# Designing a minibinder for a polymerase nucleotidyl transferase domain-containing protein

The target is a polymerase nucleotidyl transferase domain-containing protein from the Bacteroidota/Chlorobiota group.

Target sequence: MTKTDVIDRIRAHEADLRQLGLRSLMLFGSMARGTATPASDVDFLYEFEENEATLEHFLELKALLETLLGCSVDLVSNRYASPHFRRSIRGQLERVL

Starting binder sequence: MSREARRKLLEIADEVLKNLGKFKTEEELDAYLSRVFGDVKKEFGIDKKDEEYKRIVTLAKQFLFQHWAALNQ

Structure prediction before any mutation:
């Protein structure tokens, strides 16, 4: 599965994702860098709309993405990512939504 | 586990999210979450091997610690 496949599958379901209160989704990590293997998790930086961050929405977001992609997904909060973490992924972010 | 038990776990997590600032250390937050989620397990008779319970608790901690770390770091 390629980076383009990941992006296309997610964008095809944008309405469902927006209904969960998702504001933005950015791809990073091995998939974004083009170094992913079949065993790799797909890494996303996510952000919910104001007042939409709930555990239920987080659980639903993770489940939907894993269903769409057929693999494990790691979610890191864009709002709460540390400056150190942001520096570590600089240059590899790709906007999906 | 029952729909009511699931709802209670979600409600507790969202209440903790609104009050993250009262926790001063990671250990304090973890102990609180273990206690309040464990209370739900006891109240609803949830088997300790229940996979849905374990998944929700694991993901709730992941979600809450991400938010807590940003507020207290």

All structures and outcomes here are computed predictions, and none has been checked by experiment.

## Round 1: D14N

With D14N in the binder's first helix, the modeled complex seems more loosely bound than the starting design. D14 rests against target T54 and hydrogen-bonds to the backbone of target L55. Asparagine keeps the hydrogen bond but gives up the T54 contact and the negative charge, and either loss could be responsible. D14 stays.

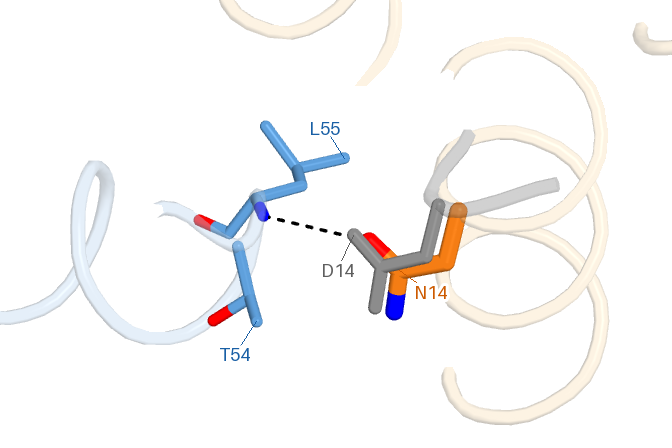
D14N beside target T54 and L55, with the old side chain in gray, the new one in orange and target residues in blue. Only one of the repeated predictions is pictured each time, with dashes for its possible hydrogen bonds; the text goes by what most predictions agree on, which may be fewer bonds.

## Round 2: R55K

What is modeled here is R55K, in the binder's third helix, and it appears to leave binding about the same. Binder R55 forms a salt bridge with target E66, while the shorter lysine finds no lasting partner on the target. The bridge therefore seems to contribute little. The swap is not adopted.

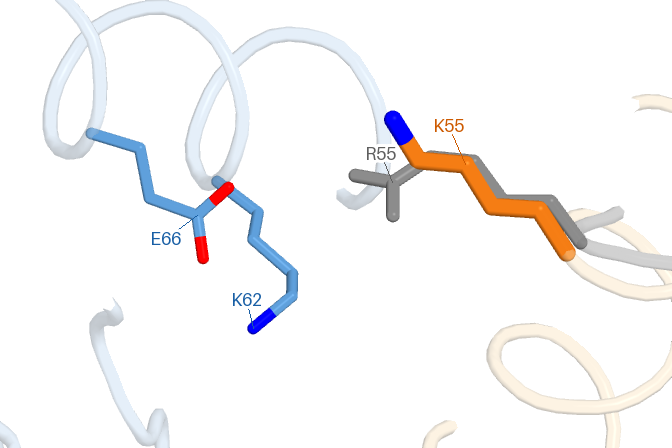
R55K with target K62 and E66.

## Round 3: I56A

The predicted grip of the I56A variant on the target loosens. Binder I56, in the third helix, only grazes target L55 and L59, and alanine loses even that. Binder R55 also ends up near the like-charged target K62. Isoleucine may help by filling out the hydrophobic surface or by holding its neighbors in place, so I56 is retained.

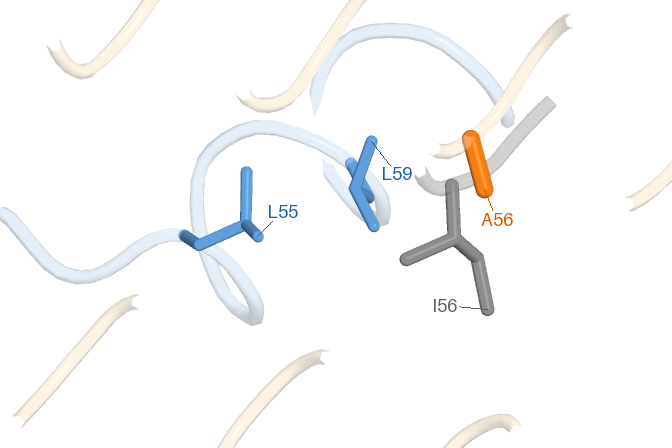
I56A with target L55 and L59.

## Round 4: F63K

Introduced into the binder's third helix, F63K gives a predicted affinity that is severely compromised. Binder F63 nestles against target A53, T54, L55 and F58. With lysine, the complex cannot be modeled reliably, so its contacts are unknown. A flexible, charged side chain is probably a poor substitute for an aromatic ring on this largely nonpolar patch. The swap is dropped.

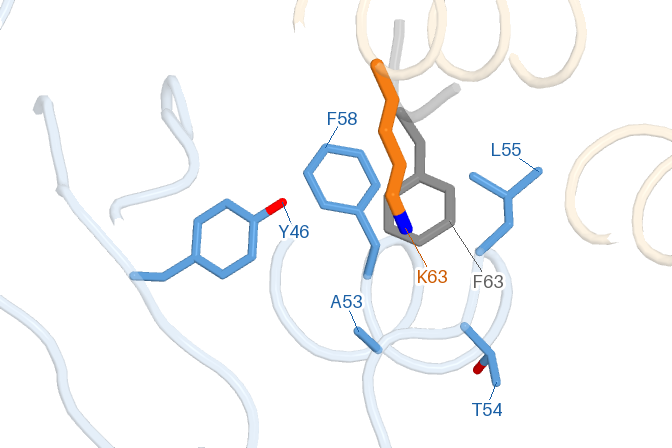
F63K with target Y46, A53, T54, L55 and F58.

## Round 5: D14Q

With D14Q, the predicted complex seems more loosely bound than the best design so far, still the starting one. Glutamine only brushes target T54 and L55, and the hydrogen bond from binder D14 to the L55 backbone is gone. Both neutral amides fall short at this position, which suggests that aspartate's charge or exact geometry matters. D14 remains.

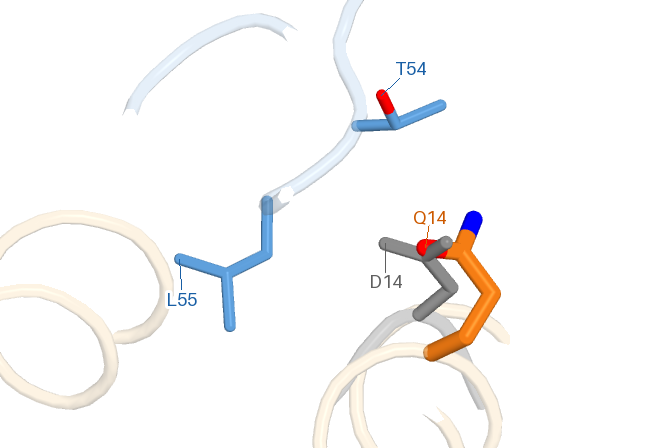
D14Q with target T54 and L55.

## Round 6: F63M

Modeling F63M suggests that it greatly impairs binding to the target. Methionine still lies against target L55 but loses the phenylalanine's contacts with A53, T54 and F58. Nearby, binder Q66 loses its hydrogen bonds to the backbone of target strand residues L75 and S77. Hydrophobicity alone is evidently not enough: the broad, rigid ring may also seat the third helix so that Q66 can reach its partners. F63 is kept.

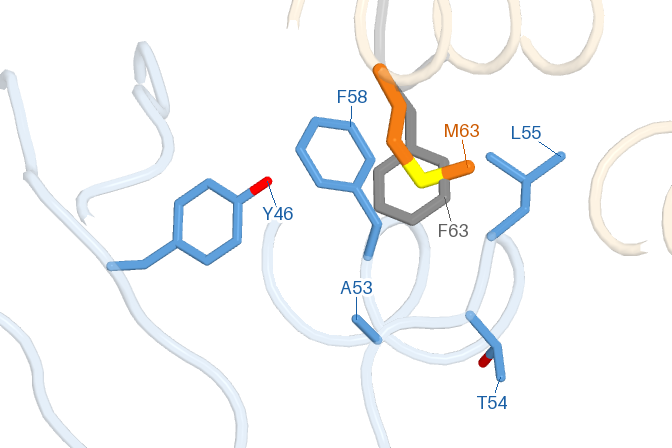
F63M with target Y46, A53, T54, L55 and F58.

## Round 7: F63Y

The F63Y variant's computed grip on the target loosens. Tyrosine preserves the contacts with target L55 and F58 and adds a hydrogen bond to the backbone of A53, but it no longer sits snugly against A53 and T54. The loss is smaller than with lysine or methionine, consistent with a preference for an aromatic ring. The hydroxyl seems to cost more in fit than its hydrogen bond repays, and F63 stays.

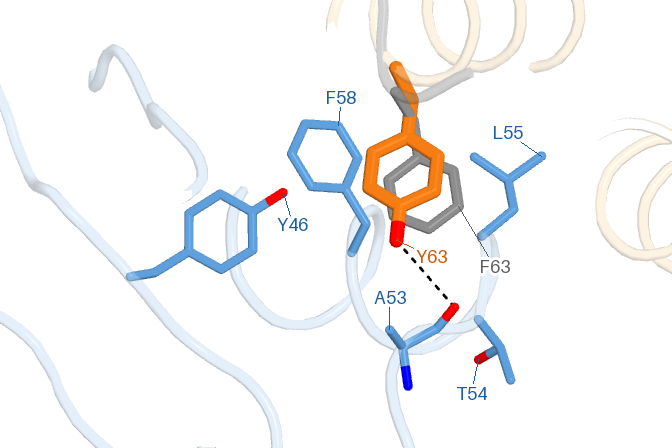
F63Y with target Y46, A53, T54, L55 and F58.

## Round 8: L10E

Placed in the binder's first helix, L10E gives a predicted affinity that is roughly conserved. Like the leucine, glutamate leans on target L55 and E56, although it brings a negative charge close to that of E56. Meanwhile, binder I56 settles against target L59. That gain may offset the repulsion, or position 10 may simply be tolerant. The swap is not carried forward.

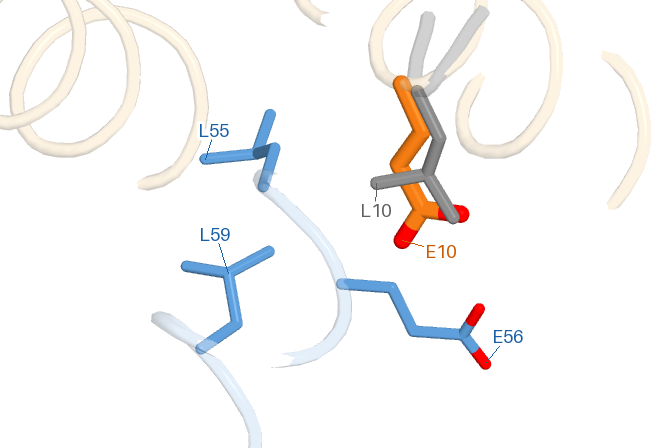
L10E with target L55, E56 and L59.

## Round 9: D14T

With D14T, the complex again seems more loosely bound in the model. Threonine keeps neither the aspartate's contact with target T54 nor its hydrogen bond to the L55 backbone. Asparagine, glutamine and threonine all remove the charge and weaken or lose the T54 contact, so these swaps cannot separate the two explanations. The binder keeps D14.

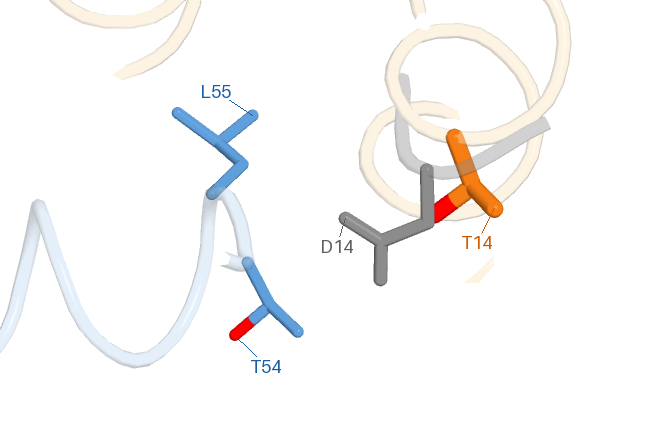
D14T with target T54 and L55.

## Round 10: R6N

The swap modeled in this case is R6N, early in the binder's first helix, and it appears to leave binding essentially unaffected. R6 pairs with target E56 in a salt bridge, whereas asparagine makes no persistent contact with the target. As in round 2, a salt bridge goes at no clear cost, perhaps because water competes well for such charges. R6 is left in place.

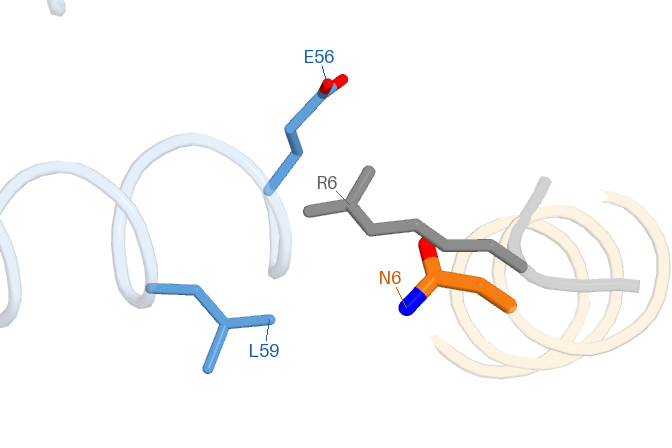
R6N with target E56 and L59.

## Round 11: H67I

The grip of the H67I variant on the target is predicted to tighten. Position 67 lies toward the end of the binder's third helix, and both histidine and isoleucine rest against Y80 in a target loop. Since the partner is unchanged, the contacts alone do not explain the gain. A fully nonpolar side chain may suit the tyrosine ring better than a polar imidazole does. H67I is carried forward in the best design so far.

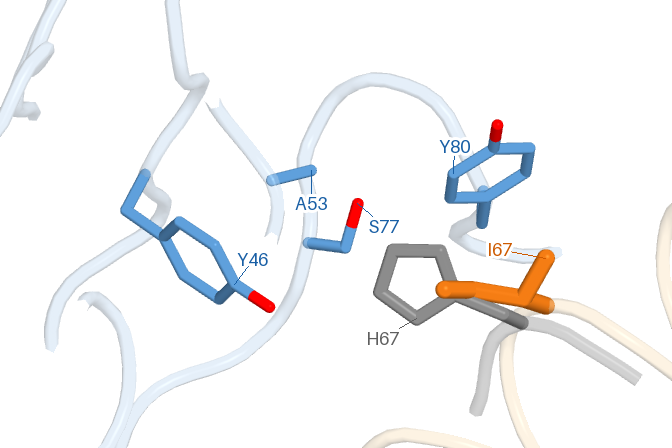
H67I with target Y46, A53, S77 and Y80.

## Round 12: L17Q

Introduced into the H67I design, L17Q gives a predicted affinity that is greatly improved. Binder L17, in the first helix, makes only glancing contact with target A53. Glutamine instead hydrogen-bonds to the backbone of that loop residue. Loops often leave backbone groups free to accept or donate a hydrogen bond, and leucine has no way to use them, so the new bond plausibly explains the gain. The best design so far now carries H67I and L17Q.

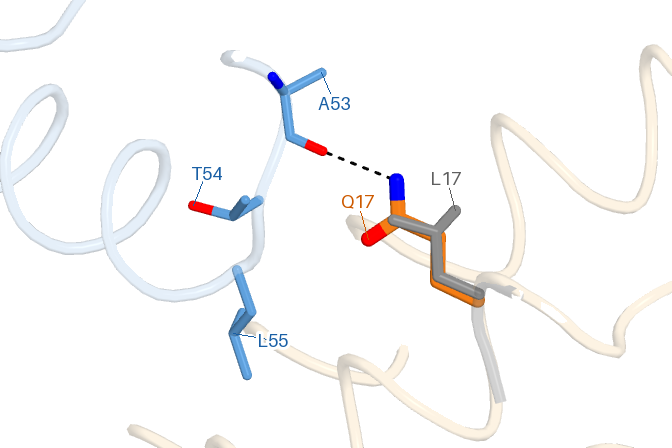
L17Q with target A53, T54 and L55.

## Round 13: Q17Y

With Q17Y, the modeled complex seems far more loosely bound than the best design so far. Tyrosine loses the hydrogen bond to the target A53 backbone and only skims A53 and Y80. Elsewhere, binder Q62 loses a hydrogen bond to the backbone of target L75. The bulky ring apparently cannot place its polar group where glutamine does, and it may disturb the wider fit. Q17 stays.

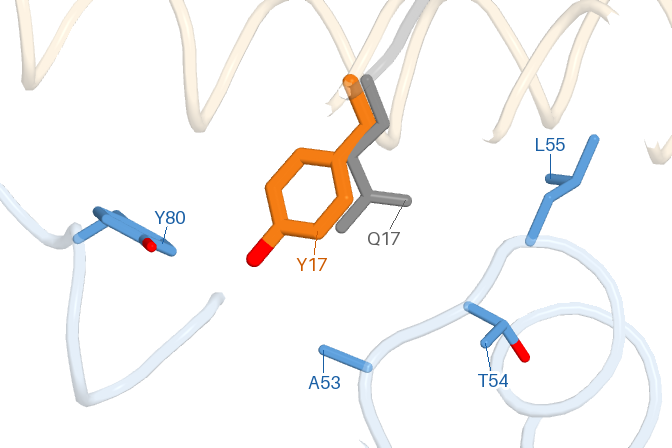
Q17Y with target A53, T54, L55 and Y80.

## Round 14: Q17N

Next to be modeled is Q17N, which appears to impair binding to the target. Asparagine offers the same amide on a side chain one carbon shorter, and it grazes target A53 without making the hydrogen bond. Binder D14 regains its bond to the target L55 backbone, which the best design so far lacks, but that does not make up the difference. Reach seems to matter as much as chemistry, so Q17 is retained.

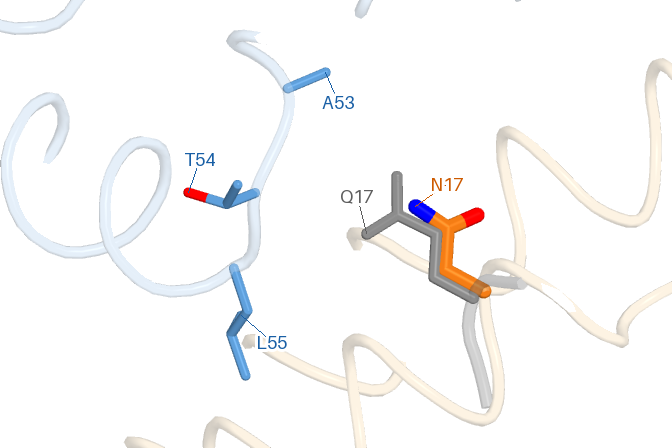
Q17N with target A53, T54 and L55.

## Round 15: A70V

The A70V variant's predicted grip on the target loosens. Binder A70, near the tip of the third helix, sits against target Y80, and valine does too, so the contacts give no clear reason for the loss. The larger, branched side chain may crowd the ring or suit the helix less well. The swap is set aside.

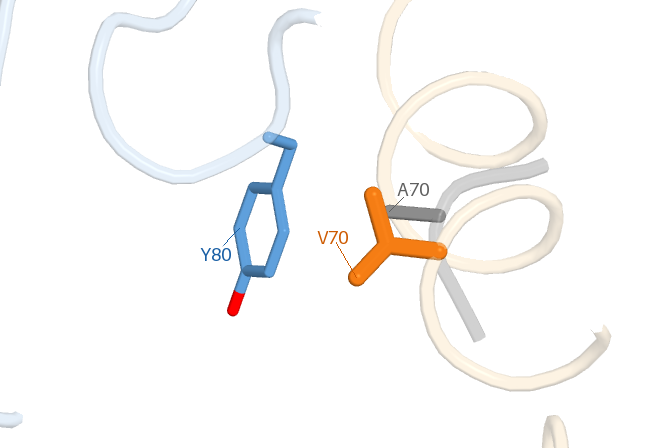
A70V with target Y80.

## Round 16: A70G

Introduced into the binder, A70G gives a computed affinity that is improved. Glycine has much less contact with target Y80 than alanine does, but neighboring binder L71 now lies against the ring. The gain comes despite the loss of binder Q62's hydrogen bond to the target L75 backbone. Together with the valine result, this suggests that less bulk at position 70 gives L71 better access to Y80. A70G is carried forward.

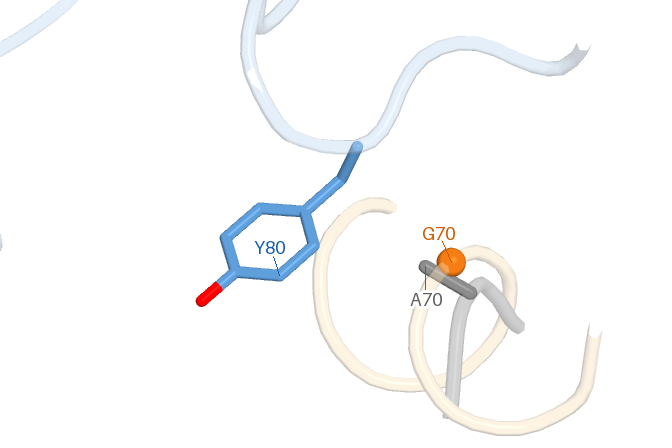
A70G with target Y80.

## The final design

The best design overall combines L17Q, H67I and A70G. It is predicted to bind far more tightly than the starting design, and its interface is modeled with confidence.

Final binder sequence: MSREARRKLLEIADEVQKNLGKFKTEEELDAYLSRVFGDVKKEFGIDKKDEEYKRIVTLAKQFLFQIWAGLNQ

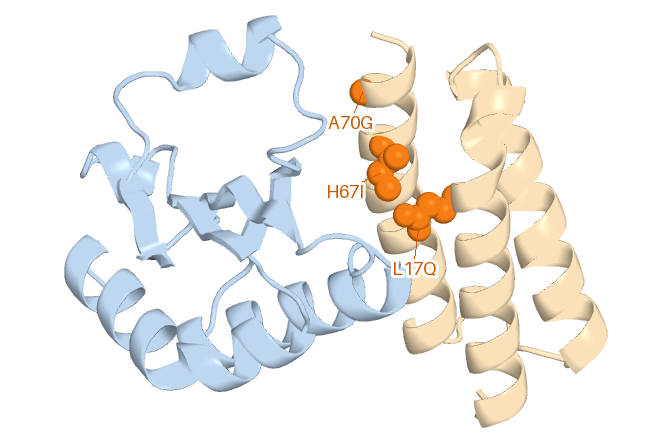
The whole final complex, with the target in pale blue, the binder in pale orange and the side chains that differ from the start as orange spheres.

## What this target wants from a binder

The predictions favor a hydrophobic center built on phenylalanine at binder position 63, covering target A53, T54, L55 and F58. Tyrosine fares worse there, and methionine and lysine far worse. Around it, binder L10, A13 and A60 meet target L55, while binder L59 meets target F58, L59 and K62. Binder I56 is better left bulky than trimmed to alanine, despite its light contact.

The models also favor polar side chains that reach the target's backbone. Glutamine at binder position 17 bonds to A53, which leucine, the shorter asparagine and the bulkier tyrosine all fail to do. Binder Q66 bonds to target L75 and S77, though it is never swapped itself. In the starting design, aspartate is preferred to asparagine, glutamine or threonine at position 14, but it has no sustained target contact in the final complex.

At target Y80, the favored arrangement is nonpolar I67 and L71 on the binder, with glycine at position 70 and no added bulk there. The salt bridges from binder R6 to target E56 and from binder R55 to target E66 seem to matter less, since each can be lost singly with little predicted change, and position 10 tolerates glutamate. Overall, the predictions favor close nonpolar fit and well-placed backbone hydrogen bonds over charge pairing.